# Mutating a nanobody against dynactin subunit 5

Target, dynactin subunit 5: MSQKSEYIQTETGNKVSRKSLIIGSQNIILGGKTIIQADCCIRGDLRRLVPQGQNAAAVAIAVGRYCFLSKSCLLRPPSKTYRGQFSYYPMKLGDHVFVGEGSVVEAAVIGSYVNIGKNCVIVCEQRRVGNFR

Starting nanobody, numbered sequentially along its chain: QVQLQESGGGLVQAGGSLRLSCAKSGRNFLIFAMGWFRQAPGKEREFVAAIKLDDGSTNYADSVKGRFTILRDKGMNTAYLQMNSLEPEDTAVYYCAAGEYLLEPSSDYAFWGQGTQVTVSS

Folding the sequences together gives this model.
Amino acid sequence: MSQKSEYIQTETGNKVSRKSLIIGSQNIILGGKTIIQADCCIRGDLRRLVPQGQNAAAVAIAVGRYCFLSKSCLLRPPSKTYRGQFSYYPMKLGDHVFVGEGSVVEAAVIGSYVNIGKNCVIVCEQRRVGNFR
Amino acid sequence: QVQLQESGGGLVQAGGSLRLSCAKSGRNFLIFAMGWFRQAPGKEREFVAAIKLDDGSTNYADSVKGRFTILRDKGMNTAYLQMNSLEPEDTAVYYCAAGEYLLEPSSDYAFWGQGTQVTVSS
Repeated sequence: MSQKSEYIQTETGNKVSRKSLIIGSQNIILGGKTIIQADCCIRGDLRRLVPQGQNAAAVAIAVGRYCFLSKSCLLRPPSKTYRGQFSYYPMKLGDHVFVGEGSVVEAAVIGSYVNIGKNCVIVCEQRRVGNFR
Repeated sequence: QVQLQESGGGLVQAGGSLRLSCAKSGRNFLIFAMGWFRQAPGKEREFVAAIKLDDGSTNYADSVKGRFTILRDKGMNTAYLQMNSLEPEDTAVYYCAAGEYLLEPSSDYAFWGQGTQVTVSS
């Protein structure tokens, strides 16, 4: 009797832990060779609303290639009310991004080669580059 | 976007076989399941079969069990529907769909193909 592996391996070589909570996966892009560890929560369900009657698949969260999402990370798109209209906005992480254990990322843009430490809370309306404590 | 391209439809005599293919291309959205739906003239679209891409588990509508087989390729970008012992009642436009882990309600599939006609003559 064989056991299932800990990770689901995708077409482009990503490894997604079976213990992660992936919501709205059809709105999530992974660039390839990216690892999502156990207990991560990826909120792909929080996407930009479109007017009723228009069918538009929207990217809620895009993660680049060679990223590492450590255990218990939360990726959540930022939100904004503009002219009385509430909406979520797309989140993009570049390539080679490391997210430390337990960190919460709620930012529109995180650049490539960024190292986010353990238990950080990142909230940013504009693009960000560089490392975080 | 994801594009789904069906092929393999056509005209076939009752008792015959057809194999439908659905190729997924485009951006690398996380897709955990692929499936087939069909719509006959004047009827609502109905579920036919689905396969989970991670473990290959399947689900079939009762009307096709034992006659149809859904398969996937190793690359996780193509699904097949092998249709055997076809009956006139199987005549419909067959649609490929892709999406999350849910295997039956069509509302949980975000990406759809354009459809391919299957006609079974007596």

None of these binders has been made or tested, so all structures and binding effects are predictions.

## Step 1: arginine 27 to tyrosine, asparagine 28 to glycine, glutamate 104 to aspartate

In the binder's CDR1, Arg27 rests on target Ile29 and Asn28 only grazes the surface, while Glu104 in CDR3 has no lasting contact. What happens when all three change?

The combination is expected to reduce affinity greatly. No reliable pose emerges, and no single mutation can be blamed. The starting design remains the template, the best design so far.

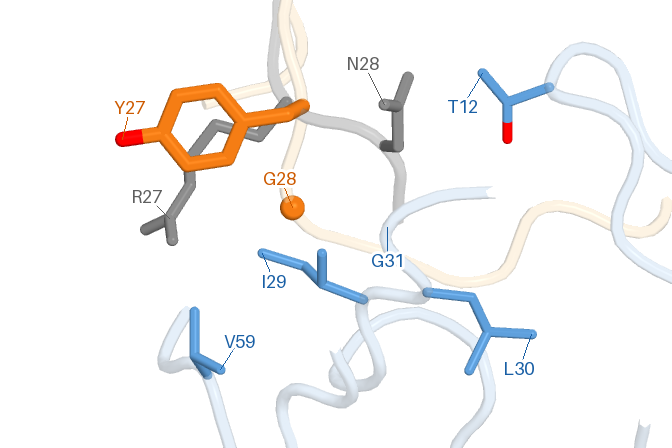
Positions 27 and 28 as tyrosine and glycine, overlaid on the earlier pose near Thr12, Ile29 and Leu30, with old side chains gray, new ones orange and target residues blue. Each close-up shows one of several predicted models, with close polar atoms joined by dashes; the discussion ignores those that don't recur across predictions.

## Step 2: glutamate 100 to leucine

The binder's Glu100, in CDR3, hydrogen-bonds to the backbone of target Gly24 and Ser25 and lies against Gln26. How does leucine fare there?

A large reduction in affinity is expected, and the binder finds no convincing position. Leucine's side chain cannot hydrogen-bond, so it probably leaves this loop's backbone without a partner.

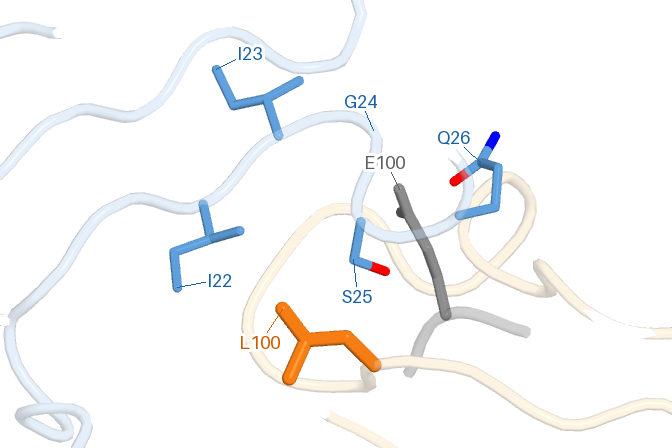
Glutamate 100 to leucine, beside target Gly24, Ser25 and Gln26.

## Step 3: phenylalanine 32 to serine

Phe32, in the binder's CDR1, sits against target Ile8 and Ser25. What does a small polar residue do in its place?

It is expected to reduce affinity sharply. The pose becomes uncertain, plausibly because serine cannot cover the hydrophobic Ile8 as the ring does.

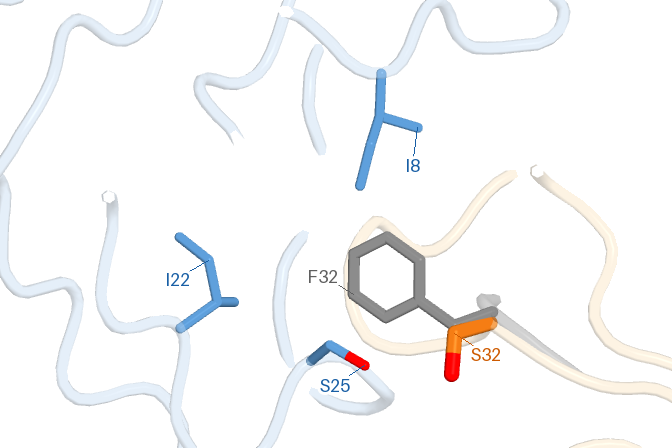
Phenylalanine 32 to serine, overlaid on the earlier pose near target Ile8, Ile22 and Ser25.

## Step 4: asparagine 28 to glycine, lysine 52 to glutamate, serine 57 to aspartate

Binder Asn28 brushes target Thr12 and Ile28 through Leu30, while Lys52 and Ser57 in CDR2 make no consistent contact. What comes of pairing glycine with two new acids?

These mutations are expected to enhance affinity, and all three enter the template. Gly28 forms a backbone hydrogen bond with target Leu30. Glu52 makes salt bridges to target Lys4 and Arg18, and Asp57 to Lys4. Binder Asp55 also takes over Arg18 from Asp54, which now engages target Gln9. Better charge matching and a closer backbone fit may both help, though their shares cannot be separated.

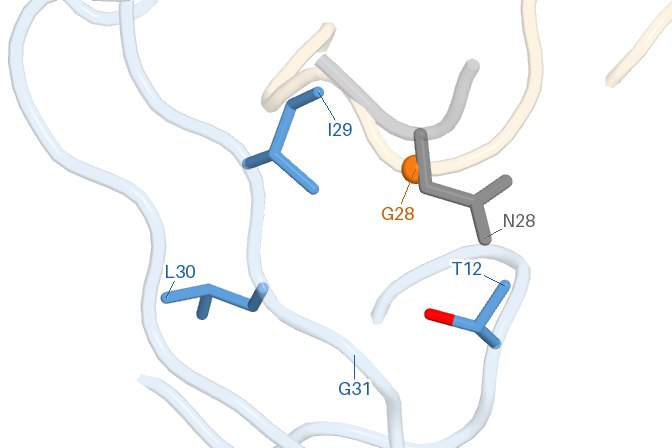
Asparagine 28 to glycine, beside target Thr12, Ile29 and Leu30.

## Step 5: glycine 28 to serine, phenylalanine 32 to isoleucine, aspartate 54 to tyrosine

The template's Gly28 bonds to the backbone of target Leu30, and Phe32 touches target Ile8. Asp54 lies on target Ile8 and Gln9, hydrogen-bonding to the latter's backbone. How does replacing all three turn out?

Affinity is expected to fall steeply. With no dependable pose, the cause is open, though losing the ring at 32 or the acid at 54 could contribute.

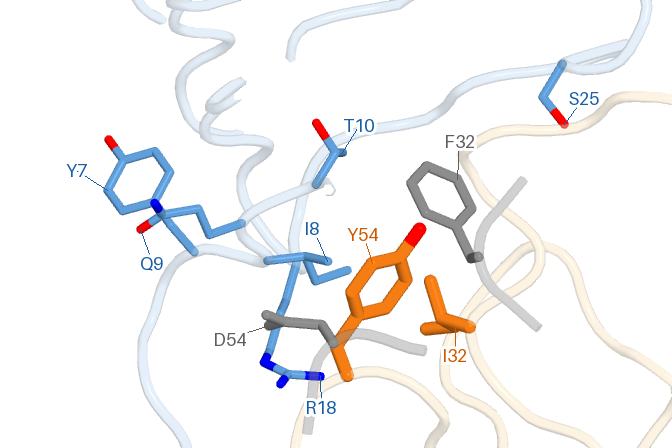
Aspartate 54 to tyrosine and phenylalanine 32 to isoleucine, near target Ile8, Gln9 and Arg18.

## Step 6: aspartate 54 to asparagine

Asparagine has nearly the shape of binder Asp54, which bonds to the backbone of target Gln9, but lacks its charge. What is the effect of the exchange?

Even this is expected to reduce affinity greatly, leaving no trustworthy pose. The charge probably matters: a carboxylate accepts hydrogen bonds more strongly than an amide and complements the target's nearby Arg18.

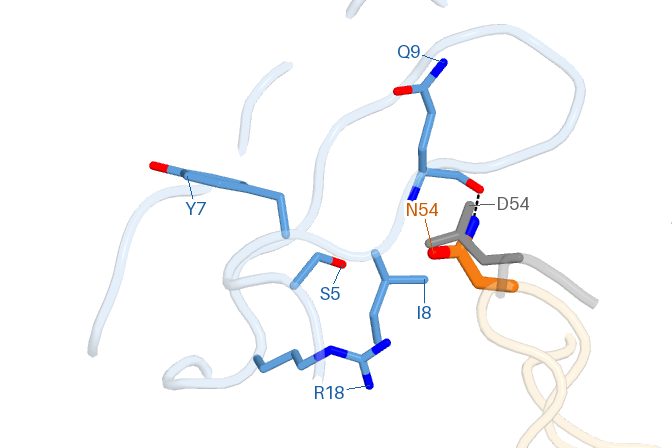
Aspartate 54 to asparagine, near target Ile8, Gln9 and Arg18.

## Step 7: aspartate 54 to isoleucine, glutamate 100 to asparagine, alanine 110 to aspartate

Binder Asp54 holds target Gln9, Glu100 hydrogen-bonds to target Ser25, and Ala110 in CDR3 touches target Gln26. What follows from removing two acids and adding one elsewhere?

The expected result is a large loss of affinity, without a settled pose. Positions 54 and 100 have each proved sensitive alone, so little can be learned about Asp110.

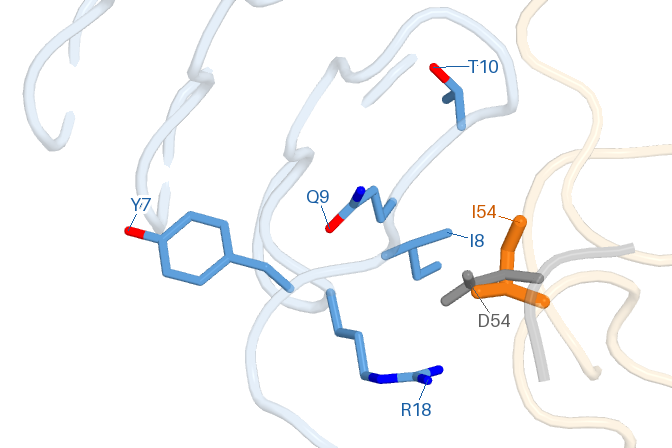
Aspartate 54 to isoleucine, near target Ile8, Gln9 and Arg18.

## Step 8: leucine 30 to methionine, aspartate 55 to tyrosine, glutamate 100 to isoleucine

The binder's Leu30, in CDR1, nestles among target Ile22, Ser25, Ile28 and Leu30, its backbone bonding to Ser25 and Ile28. Binder Asp55 pairs with target Lys4 and Arg18, and Glu100 with Ser25. How do three uncharged replacements perform?

They are expected to reduce affinity severely. The complex cannot be placed reliably. Losing both acids is a plausible cause, which leaves methionine's own effect unknown.

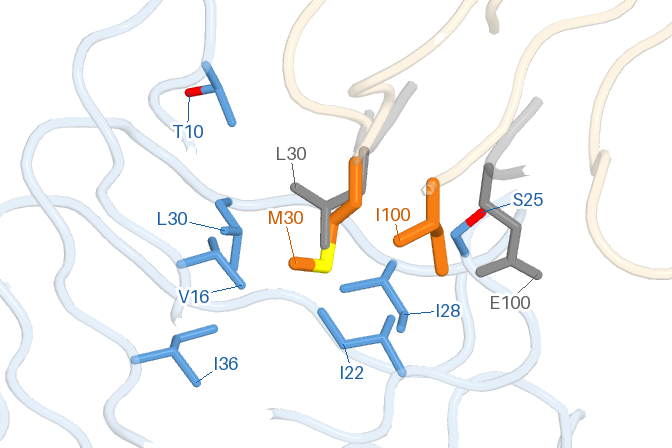
Leucine 30 to methionine and glutamate 100 to isoleucine, with target Ile22, Ser25, Ile28 and Leu30.

## Step 9: leucine 30 to valine, tyrosine 101 to leucine, alanine 110 to serine

Binder Leu30 occupies the patch around target Ile22 and Ile28, Tyr101 in CDR3 has no stable partner, and Ala110 meets target Gln26. What do smaller residues at 30 and 101 and a hydroxyl at 110 bring?

This variant is expected to reduce affinity, so the template stays. Ser110 gains a hydrogen bond to target Gln26, and Leu101 remains unengaged. Val30 still touches target Ile28 and Leu30 but loses Ile22, Ser25 and its backbone hydrogen bonds. Valine may be too short to seat the loop, although it is not tested alone.

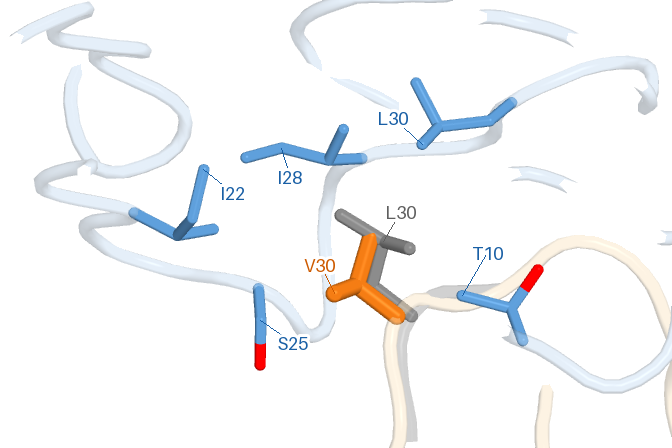
Leucine 30 to valine, among target Ile22, Ser25, Ile28 and Leu30.

## Step 10: leucine 30 to phenylalanine, phenylalanine 32 to valine, aspartate 54 to asparagine

The template's Leu30 contacts target Ile22 and Ile28, Phe32 covers Ile8, and Asp54 bonds to Gln9. What if the ring moves to position 30 and the acid becomes an amide?

Much lower affinity is expected, and no pose is credible. Asn54 does this by itself, so the CDR1 mutations cannot be judged.

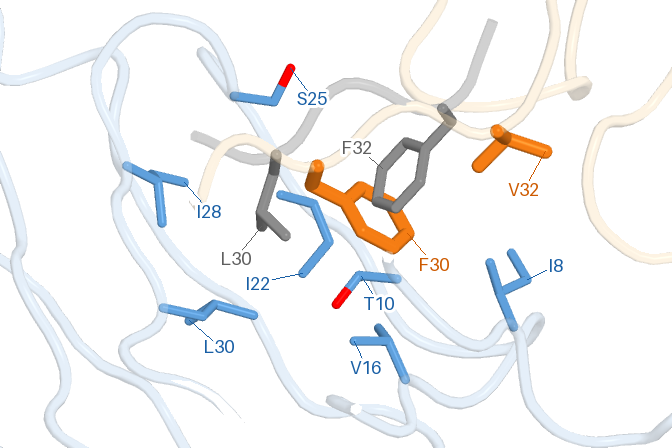
Leucine 30 to phenylalanine and phenylalanine 32 to valine, near target Ile8, Ile22 and Ile28.

## Step 11: arginine 27 to tyrosine, phenylalanine 29 to leucine, aspartate 54 to tyrosine

In this template, Arg27 forms a salt bridge with target Glu11, Phe29 in CDR1 lies across target Gln26, Ile29 and Val59, and Asp54 engages Ile8 and Gln9. Where do these replacements lead?

They are expected to reduce affinity by a wide margin. The binding mode is unresolved. Each tyrosine displaces a charged residue with a polar partner, which could explain the result whatever Leu29 does.

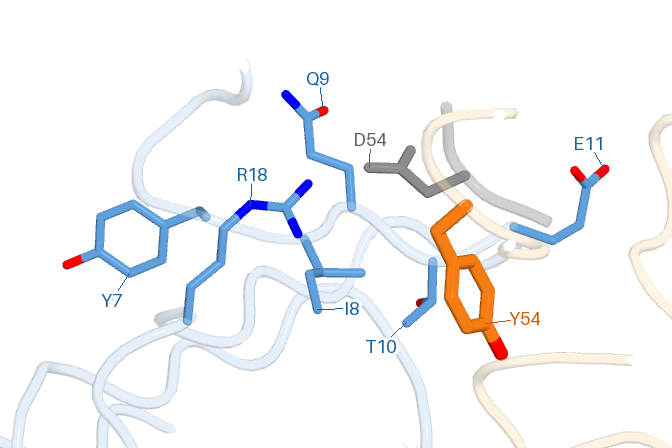
Aspartate 54 to tyrosine, near target Ile8, Gln9 and Arg18.

## Step 12: phenylalanine 29 to valine

Binder Phe29 spans target Gln26, Ile29 and Val59. How does a much smaller hydrophobic residue compare?

Valine is expected to enhance affinity and joins the template. It keeps target Gln26 and Ile29 but gives up Val59, while binder Asp54 regains a salt bridge to Arg18. These contacts do not clearly explain the gain; perhaps less bulk lets the loop settle more easily.

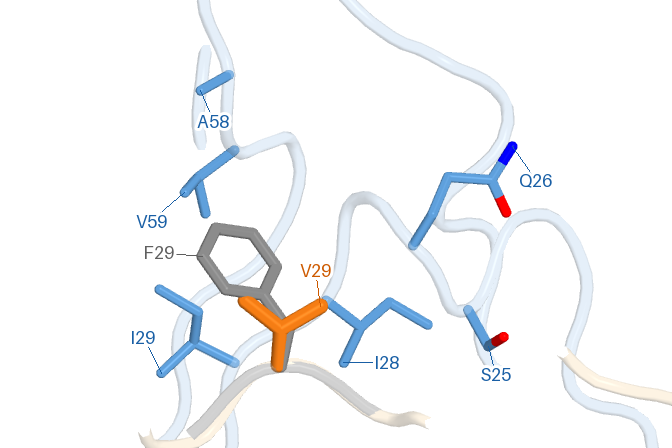
Phenylalanine 29 to valine, beside target Gln26, Ile29 and Val59.

## Step 13: leucine 30 to phenylalanine, phenylalanine 32 to asparagine, aspartate 55 to tyrosine

Binder Leu30 sits on target Ser25, Ile28 and Leu30, Phe32 on Ile8, and Asp55 pairs with Lys4 and Arg18. What results from changing them together?

A major drop in affinity is expected, with no secure pose. As with serine, a polar residue at 32 probably suits Ile8 poorly, but crowding at 30 or the lost acid could also matter.

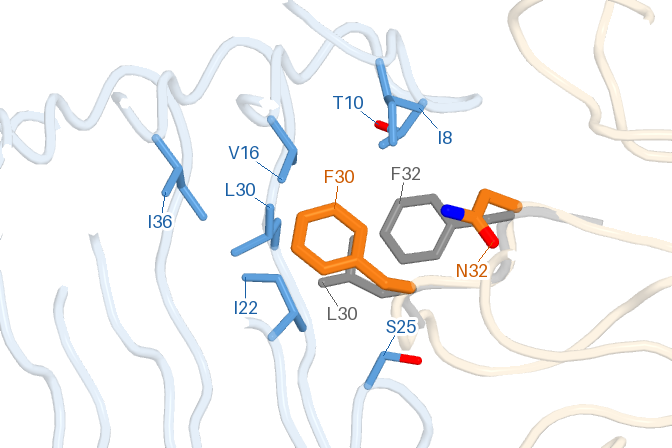
Leucine 30 to phenylalanine and phenylalanine 32 to asparagine, overlaid on the earlier pose near target Ile8, Ile22 and Leu30.

## Step 14: phenylalanine 111 to leucine

Phe111, in the binder's CDR3, leans on target Gln26. What does leucine do there?

The mutation is expected to enhance affinity and is carried forward. Leu111 keeps the Gln26 contact, while in CDR1, Arg27 now touches target Thr12, the Gly28 backbone bonds to Glu11, and Leu30 reaches Thr10. The benefit may be indirect, with the smaller side chain letting the binder shift toward these residues.

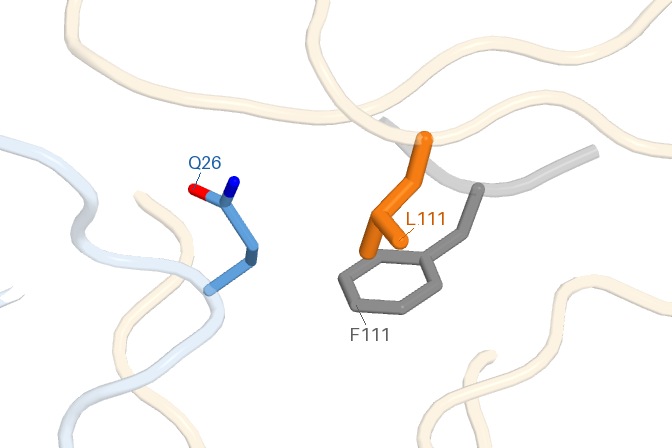
Phenylalanine 111 to leucine, against target Gln26.

## Step 15: glycine 26 to alanine, glycine 28 to aspartate, threonine 58 to lysine

In the binder, Gly26 of CDR1 skims target Glu11, Gly28 bonds through its backbone to target Glu11 and Leu30, and Thr58 of CDR2 has no regular contact. How do larger side chains fare?

Together they are expected to reduce affinity greatly. Asp28 keeps the bond to target Leu30 and touches Ile29 but loses Glu11, and neither Ala26 nor Lys58 finds a partner. Binder Val29, Leu30 and Met76 also lose contacts. Replacing the glycines may distort the loop, and Asp28 may repel Glu11, but neither effect is isolated.

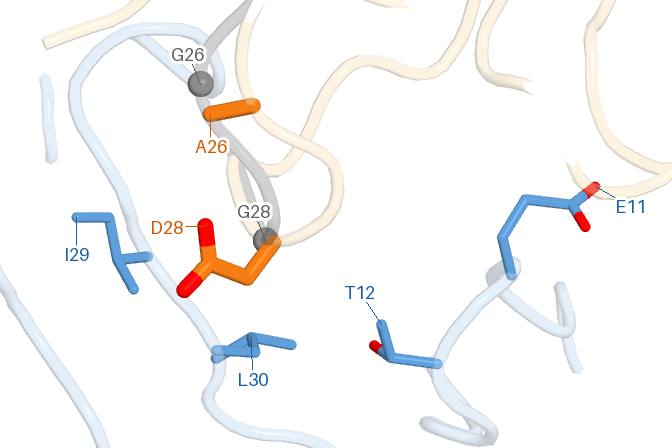
Glycine 28 to aspartate and glycine 26 to alanine, near target Glu11, Ile29 and Leu30.

## Step 16: aspartate 54 to asparagine

Binder Asp54 still lies on target Ile8 and bonds to the Gln9 backbone. How does the amide behave with Val29 and Leu111 present?

Again a large reduction in affinity is expected, and the pose is undetermined. The repeat strengthens the inference that this position needs its charge.

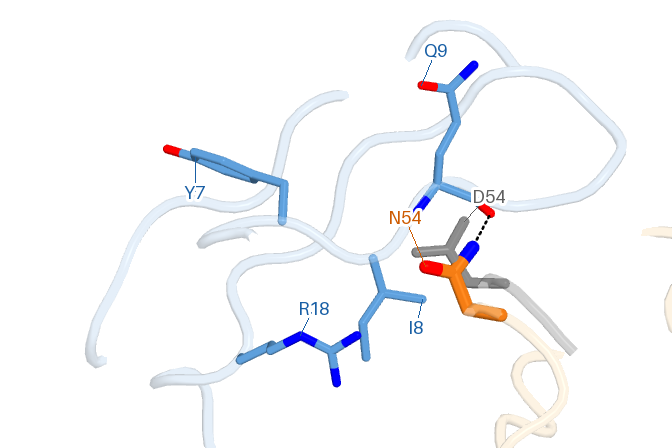
Aspartate 54 to asparagine, beside target Tyr7, Ile8, Gln9 and Arg18.

## Step 17: arginine 27 to tyrosine, glutamate 100 to leucine, leucine 111 to phenylalanine

The template's Arg27 touches target Thr12, Glu100 bonds to the Gly24 and Ser25 backbone, and Leu111 meets Gln26. What is the outcome of replacing all three?

Affinity is expected to drop substantially, and no clear pose appears. The set reverses the previous gain and removes Glu100's hydrogen bonds, so Tyr27 need not be responsible.

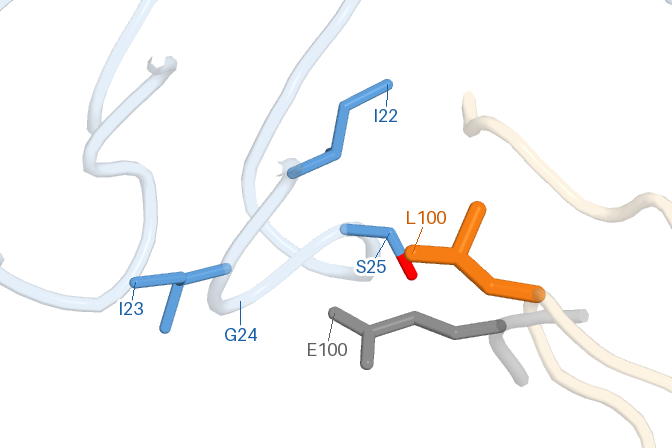
Glutamate 100 to leucine, near target Ile23, Gly24 and Ser25.

## Step 18: glutamate 100 to leucine

What happens in this template when only Glu100, the binder's link to the backbone of target Gly24 and Ser25, becomes leucine?

This too is expected to reduce affinity greatly. The pose is again unreliable, supporting the idea that this loop needs a hydrogen-bonding partner.

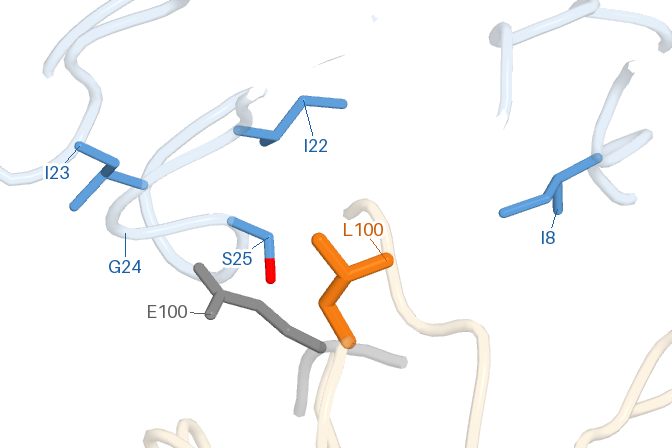
Glutamate 100 to leucine, with target Ile22, Gly24 and Ser25.

## What this target wants from a binder

The best design is the template from step 14, carrying Gly28, Val29, Glu52, Asp57 and Leu111. Its predicted affinity is far better than the start's, though the modelled interface is only moderately certain.

Final nanobody: QVQLQESGGGLVQAGGSLRLSCAKSGRGVLIFAMGWFRQAPGKEREFVAAIELDDGDTNYADSVKGRFTILRDKGMNTAYLQMNSLEPEDTAVYYCAAGEYLLEPSSDYALWGQGTQVTVSS

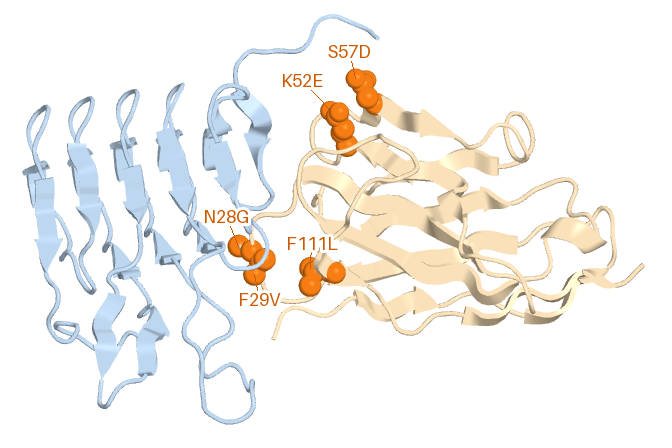
The final complex, with the target pale blue, the binder pale orange and side chains that differ from the start as orange spheres.

The predictions favor a CDR1 that combines backbone hydrogen bonds with hydrophobic packing: glycine at 28 beside target Glu11 and Leu30, leucine at 30 against target Ile28 and Leu30, and phenylalanine at 32 over target Ile8 and Ile22. Around target Gln26, they prefer valine at 29 and leucine at 111 to aromatic rings.

They also favor an acidic CDR2, with binder Glu52, Asp55 and Asp57 facing the target's Lys4 and Arg18 patch. Aspartate at 54 and glutamate at 100 hold the target backbone at Gln9 and at Gly24 and Ser25.

The clearest things to avoid, by these predictions, are neutralizing Asp54, making Glu100 hydrophobic and trading Phe32 for a small polar residue. The case for keeping Gly28, Leu30 and Asp55 is less direct, since they change only alongside other mutations.